Student: The target is ketohydroxyglutarate aldolase from Cryobacterium.

Target sequence: MLNVSVVVDDGHADDLERVAERLRASGMAVDAVLGEVGIITGSVRPQDLAAVQEVEGVASVTADRTVRLEPPDSDIQ

Starting nanobody: QVQLQESGGGLVQPGGSLRLSCAASGSVSRILVMGWYRQVPGKERELVATIFNGGIKRFADSARGRFTISRGNAKNTVYLQMNNLKPEDTAVYYCWSLELGRRLRETWGQGTQVTVSS

In silico complex, binder last:
């Protein structure tokens, strides 16, 4: 699971709960809807990230990229 | 953890300008958004402006057209340029940040006083 934050575009700012429902339908586990800031946060499997990015009302998606996914350089062959 | 340090507040006449600065330090690589809230005594804090790590900027209606928000060259410093200031802009201005992570982490600055008075 990747931790993600979704910035909702200005055209859907009054309808964040509907955007959240679309995000859930596309595979995102929604943790919080931050209406004042215009963000929806939660988690998603890496394979579902592309679908979340295509949801109507999504301006951008930021994923937590600080998690080390691979071992150190010595394992790269 | 993120730490926030505000500066730039002060006393200014109506119609004047101020530039607030907020420097973030600590574990800044996960900051999703930085911005400014303000608070008049006896009222709730209200959002003024935000800037997301991707460059998207948002403004409250009261700030739109008069205030701008930007990042410094190091991207760990955010500036709020306030122009055409009015007495109703008098408040304590707080820098605020939100970190992406397993749990959202909010960080607040200590606040800087802005006073607009003739």
């Amino acid at each position: 699971m990747l931790n993600v934050s979704v910035v909702v575009d200005d055209g859907h700012a009054d309808d964040l709960e509907r955007v959240a429902e679309r995000l859930r339908a596309s595979g995102m586990a929604v943790d919080a809807v931050l209406g004042e800031v215009g963000i929806i946060t939660g988690s998603v499997r890496p394979q579902d990230l592309a679908a979340v990015q295509e949801v109507e009302g999504v301006a951008s998606v930021t994923a937590d990229r600080t998690v080390r996914l691979e071992p150190p350089d010595s394992d790269i062959q | 953890q993120v730490q926030l340090q505000e500066s730039g507040g002060g006393l200014v006449q109506p119609g004047g300008s101020l530039r607030l600065s907020c420097a973030a330090s600590g574990s800044v690589s996960r900051i999703l958004v930085m911005g400014w809230y303000r608070q008049v005594p006896g009222k709730e804090r209200e959002l003024v402006a935000t800037i997301f790590n991707g460059g998207i900027k948002r403004f409250a209606d009261s700030a739109r057209g008069r205030f701008t928000i930007s990042r410094g060259n190091a991207k760990n410093t955010v500036y709020l340029q306030m122009n055409n200031l009015k007495p109703e802009d008098t408040a304590v201005y707080y820098c605020w940040s939100l970190e992406l992570g397993r749990r959202l982490r909010e960080t607040w600055g200590q606040g800087t006083q802005v006073t607009v008075s003739s």

Tutor: Every structure and binding outcome here comes from computational prediction rather than measurement.

Student: Numbering each chain sequentially, does the binder's Arg30Ser mutant retain less affinity than our starting baseline?

Tutor: No, predicted affinity is about the same. In CDR1, Arg30 forms a salt bridge with target Asp64 and a hydrogen bond to Thr66. Serine loses both, but binder Tyr37 gains a hydrogen bond to target Glu36, which may compensate.

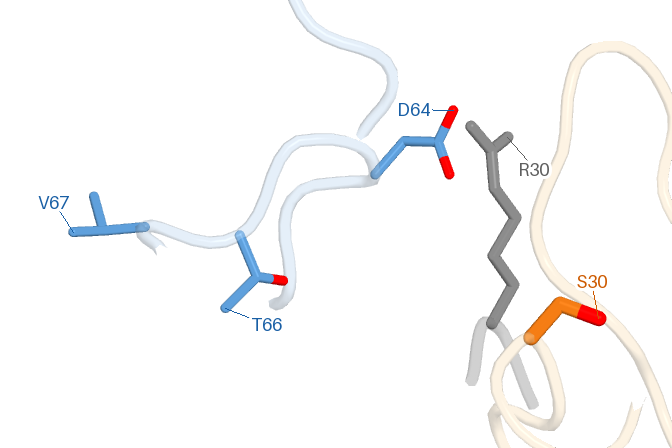
Arg30Ser, old side chain gray and new orange, with target Asp64, Thr66 and Val67 in blue. Each close-up shows one of several predicted models, with close polar atoms joined by dashes; the discussion ignores those that don't recur across predictions.

Student: Does Phe52Trp strengthen binding?

Tutor: No, modelled binding weakens. In CDR2, Phe52 rests against target Val7, Val37 and Ile39. The mutant cannot be placed reliably, so crowding of this hydrophobic patch by the larger ring is only a guess.

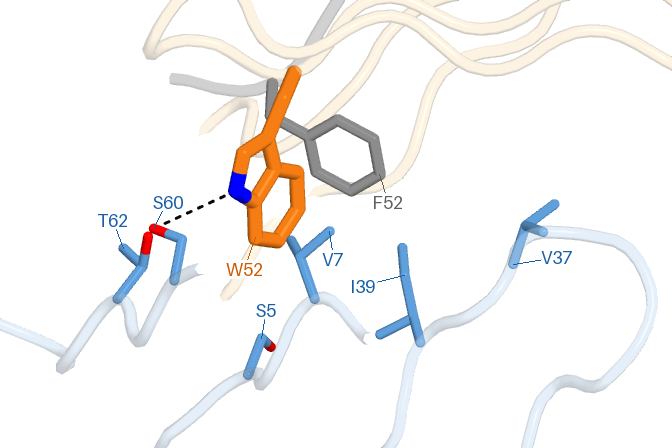
Phe52Trp beside target Val7, Val37 and Ile39.

Student: Which way does affinity move with Asn53Leu?

Tutor: It is predicted to stay put. This CDR2 asparagine has no lasting target contact to lose, though the mutant's placement is uncertain.

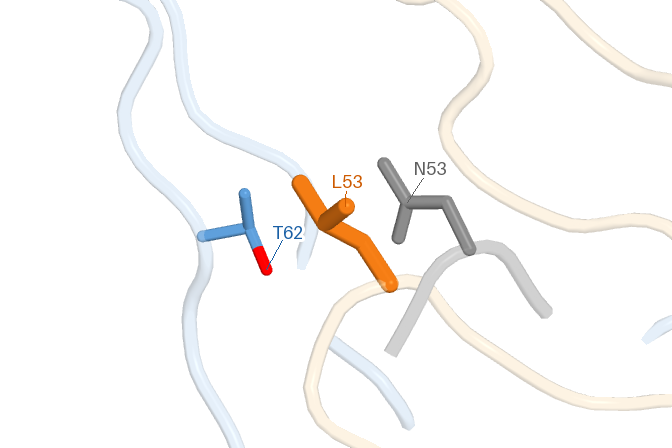
Asn53Leu beside target Thr62.

Student: Does the mutant with Arg30Ser, Asn53Ser and Arg58Lys retain less affinity?

Tutor: No, computed affinity is similar. Ser30 again loses arginine's contacts, and Ser53 grazes target Thr62. In CDR2, Lys58 preserves the hydrogen bond to target Val8's backbone and the salt bridge with Asp10, suggesting either positive side chain can serve.

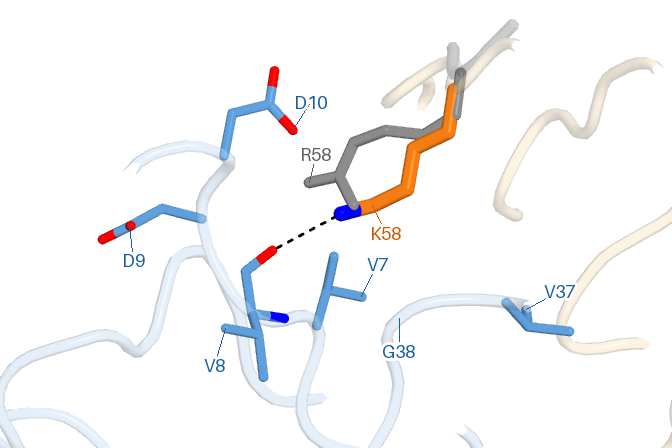
Arg58Lys with target Val8 and Asp10.

Student: Does Gly101Pro strengthen binding?

Tutor: No, predicted binding holds level, so the starting design remains the baseline. This CDR3 position trades a backbone hydrogen bond to target Asn3 for packing against Thr41, while several contacts shift elsewhere.

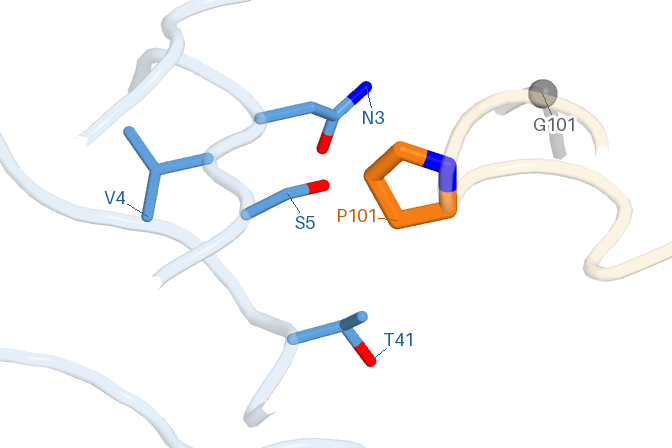
Gly101Pro near target Asn3 and Thr41, with the old binder laid onto the new pose.

Student: Where does Leu32Ile take affinity?

Tutor: Sharply upward in the predictions, making this the baseline. In CDR1, leucine lies against target Ser5 and Thr62, whereas isoleucine only brushes those and Ile39. Meanwhile, the binder's framework Tyr37 gains packing and a hydrogen bond with target Glu36. Branching nearer the backbone may seat the binder better, but that bond also appears in neutral mutants, so the contacts don't fully explain the gain.

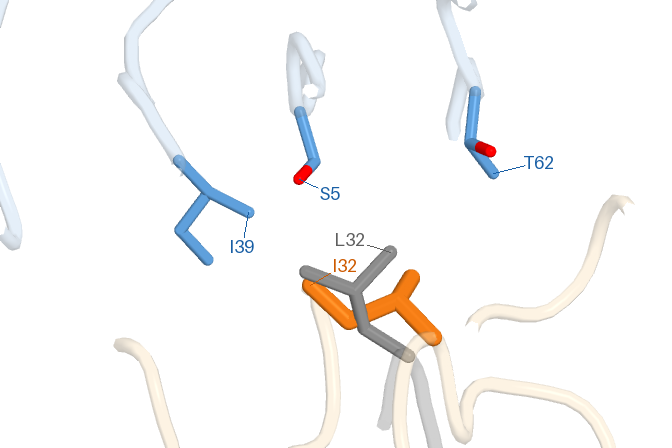
Leu32Ile with target Ser5, Ile39 and Thr62.

Student: Does the Leu98Ile and Leu100Ser mutant retain less affinity than this baseline?

Tutor: Yes, far less is predicted, with no dependable bound structure. In the baseline's CDR3, Leu98 skims target Leu34 and Ile39, while Leu100 covers target Asn3 to Ser5 and Thr62 to Asp64. Small, polar serine probably cannot replace that packing, although the two effects aren't separated.

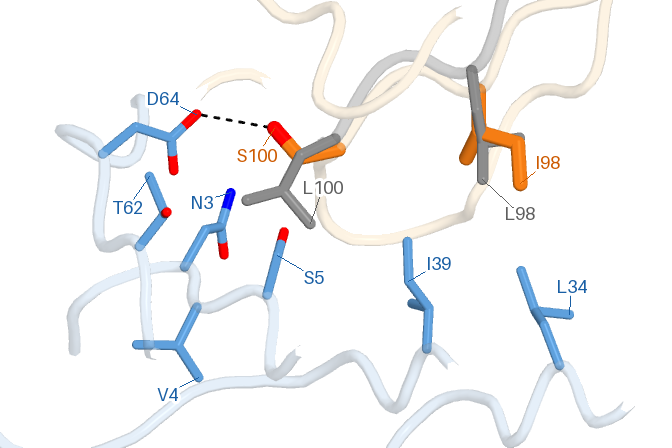
Leu98Ile and Leu100Ser with target Asn3, Val4, Leu34, Ile39 and Asp64.

Student: Does Ile32Leu with Arg105Pro strengthen binding?

Tutor: No, modelled binding is much weaker, and the complex is uncertain. Ile32Leu undoes the earlier improvement. Arg105 only grazes target Ile76, but proline might also distort CDR3.

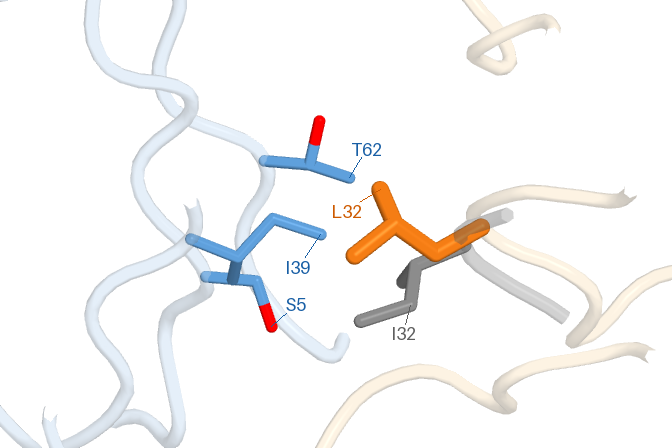
Ile32Leu with target Ser5, Ile39 and Thr62.

Student: Which way does affinity go with Leu100Trp, Arg103Gly and Arg105Glu?

Tutor: Predicted affinity rises, and all three CDR3 mutations join the baseline. Trp100 keeps leucine's packing against target Asn3, Val4 and Asp64, while Gly103 and Glu105 make no stable contact. The broad ring may suit this surface, but no single mutation can take the credit.

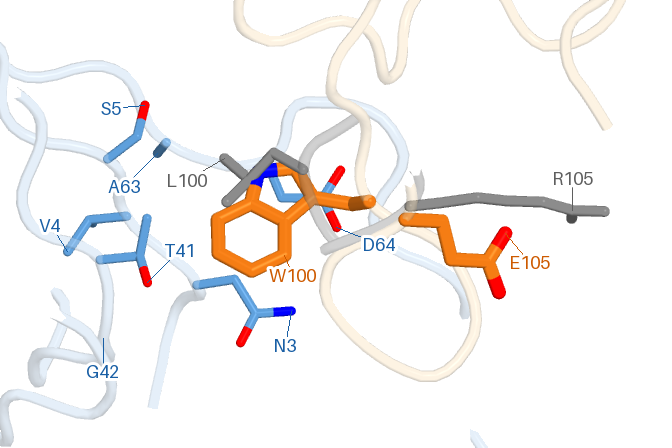
Leu100Trp and Arg105Glu with target Asn3, Val4, Thr41 and Asp64.

Student: Does the Arg30Gly mutant hold less affinity?

Tutor: Yes, much less, as computed. The salt bridge with target Asp64 and packing against Thr66 disappear. Since serine is tolerated in the starting design, either arginine matters more now or glycine makes CDR1 too flexible.

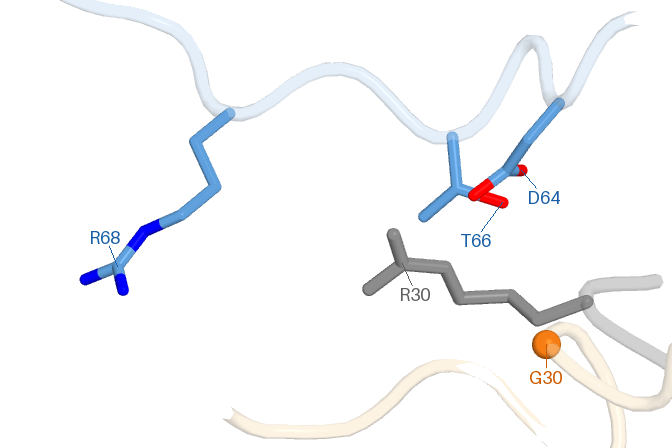
Arg30Gly with target Asp64, Thr66 and Arg68.

Student: Do Asn53Ser and Arg58Tyr together strengthen binding?

Tutor: No, it is expected to weaken. Ser53 touches target Thr62 more lightly than asparagine, and Tyr58 loses arginine's hold on target Val8's backbone and Asp10. Tyrosine is the likelier cause, as an uncharged ring offers this acidic loop less.

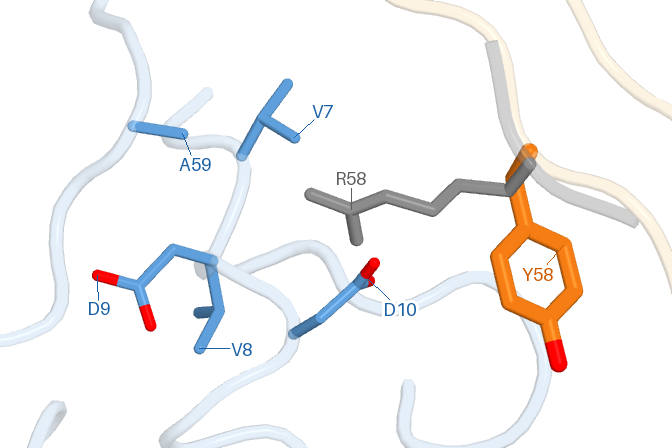
Arg58Tyr with target Val8, Asp9 and Asp10.

Student: How does affinity move with Asn53Ser and Gly54Asp?

Tutor: Upward, by prediction, and both enter the baseline. Ser53 again eases off target Thr62. Gly54 only brushes that residue, whereas Asp54 hydrogen-bonds to target Ser60. A carboxylate is a good partner for a hydroxyl, so this bond plausibly helps, though Gly54Asp isn't tested alone.

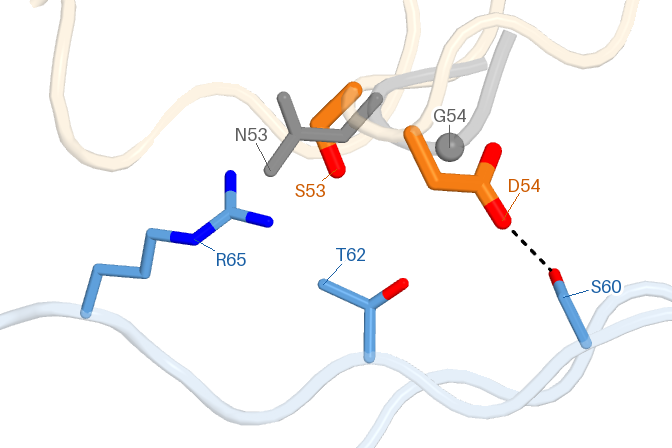
Asn53Ser and Gly54Asp with target Ser60, Thr62 and Arg65.

Student: On this baseline, does Arg30Gly leave less affinity?

Tutor: Yes, predicted affinity falls, though less steeply than before. Glycine gives up the salt bridge with target Asp64 and a hydrogen bond to Thr66, and may again loosen the loop.

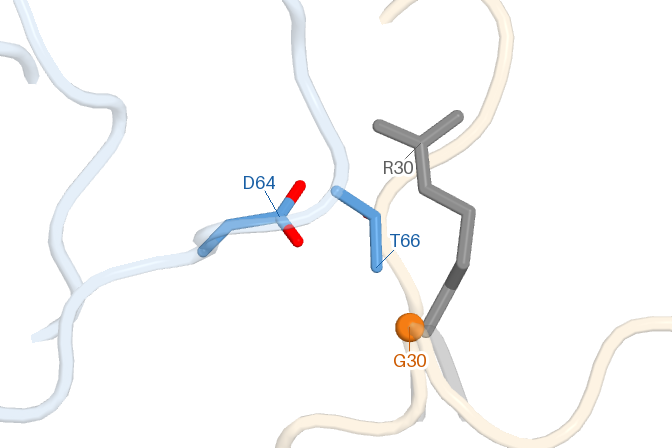
Arg30Gly with target Asp64 and Thr66.

Student: Does Ile56Phe with Arg58Phe strengthen binding?

Tutor: No, computed binding is far weaker. In the baseline's CDR2, Ile56 sits against target Val7 and Ala59, and Arg58 bonds to target Val8 and Asp10. Phenylalanine's ring cannot make those polar bonds and may be too bulky at 56, but no reliable mutant structure confirms this.

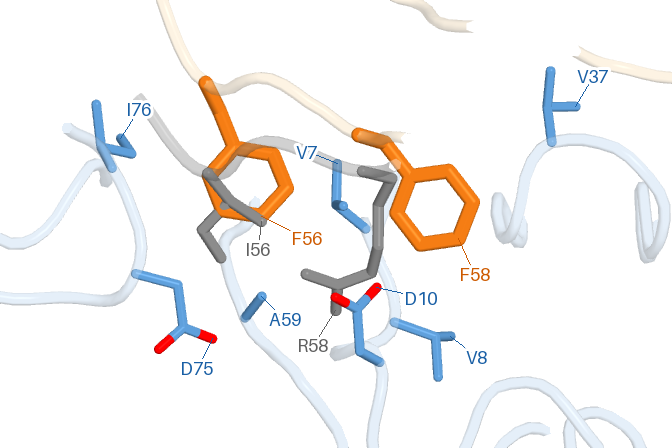
Ile56Phe and Arg58Phe with target Val7, Val8, Asp10 and Ala59.

Student: Which direction does affinity take with Arg102Asp?

Tutor: Neither; predicted affinity stays about level, and the baseline keeps arginine. Neither residue steadily engages the target from this CDR3 position, probably why reversing the charge matters little.

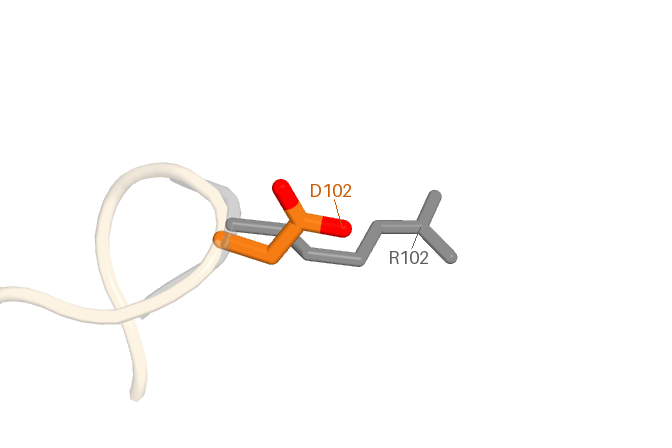
Arg102Asp, with no target residue close enough to draw.

Student: Does the mutant combining Ile32Leu, Trp96Ile and Trp100Glu retain less affinity?

Tutor: Yes, far less in the predictions, and its placement is unresolved. Besides reverting position 32, it removes two CDR3 rings: Trp96 against target Val37, and Trp100 against target Asn3, Val4, Thr41 and Asp64. Glutamate might also repel that aspartate, but any of the mutations could contribute.

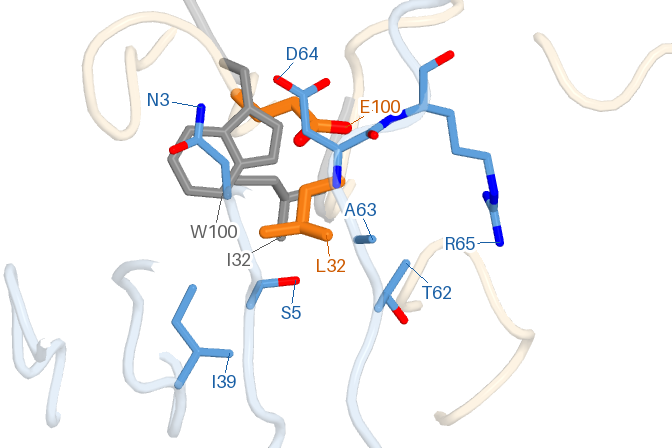
Trp100Glu and Ile32Leu near target Asn3, Ser5 and Asp64, with the mutant laid onto the earlier design's pose.

Student: Do Ser53Gly, Ile56Val and Leu98Tyr strengthen binding?

Tutor: No, modelled binding weakens greatly. Gly53 loses a light touch on target Thr62, the shorter Val56 loosens packing against target Val7 and leaves Ala59, and binder Arg58 stops packing against target Asp10. Tyr98 leans more firmly on target Leu34, but its bulk could disturb the fit. The individual effects remain unclear.

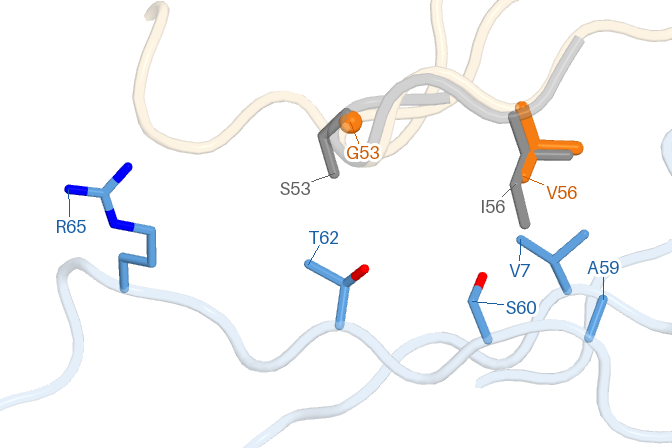
Ile56Val and Ser53Gly with target Val7, Ala59, Ser60 and Thr62.

Student: Which design comes out best overall?

Tutor: The one carrying Leu32Ile, Asn53Ser, Gly54Asp, Leu100Trp, Arg103Gly and Arg105Glu. It is predicted to bind far better than the start, with a confidently modelled interface.

Final sequence: QVQLQESGGGLVQPGGSLRLSCAASGSVSRIIVMGWYRQVPGKERELVATIFSDGIKRFADSARGRFTISRGNAKNTVYLQMNNLKPEDTAVYYCWSLEWGRGLEETWGQGTQVTVSS

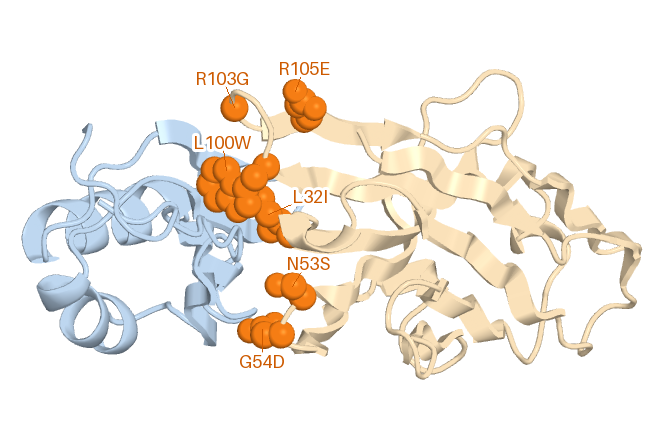
The final complex, target pale blue and binder pale orange, with side chains that differ from the start as orange spheres.

Student: What does this target want from a binder?

Tutor: The predictions favor hydrophobic side chains across its strands and adjoining loops. Binder Phe52 covers target Val7, Val37 and Ile39; Ile56 meets target Val7 and Ala59; Trp96 meets target Val37; Trp100 spans target Asn3, Val4, Thr41 and Asp64; and Leu104 also reaches target Thr41. Isoleucine at binder position 32 is the clearest single gain, despite its light contact.

Around that core, they favor polar partners: binder Arg30 for target Asp64 and Thr66, Tyr37 for target Glu36, Asp54 for target Ser60, and a positive residue at 58 for target Val8's backbone and Asp10.

They disfavor glycine at binder position 30, leucine at 32 and tryptophan at 52. On the less certain evidence of combined mutations, they also disfavor aromatic rings at 58, resizing Ile56, replacing Trp96 or Leu98, and small polar or acidic residues at 100.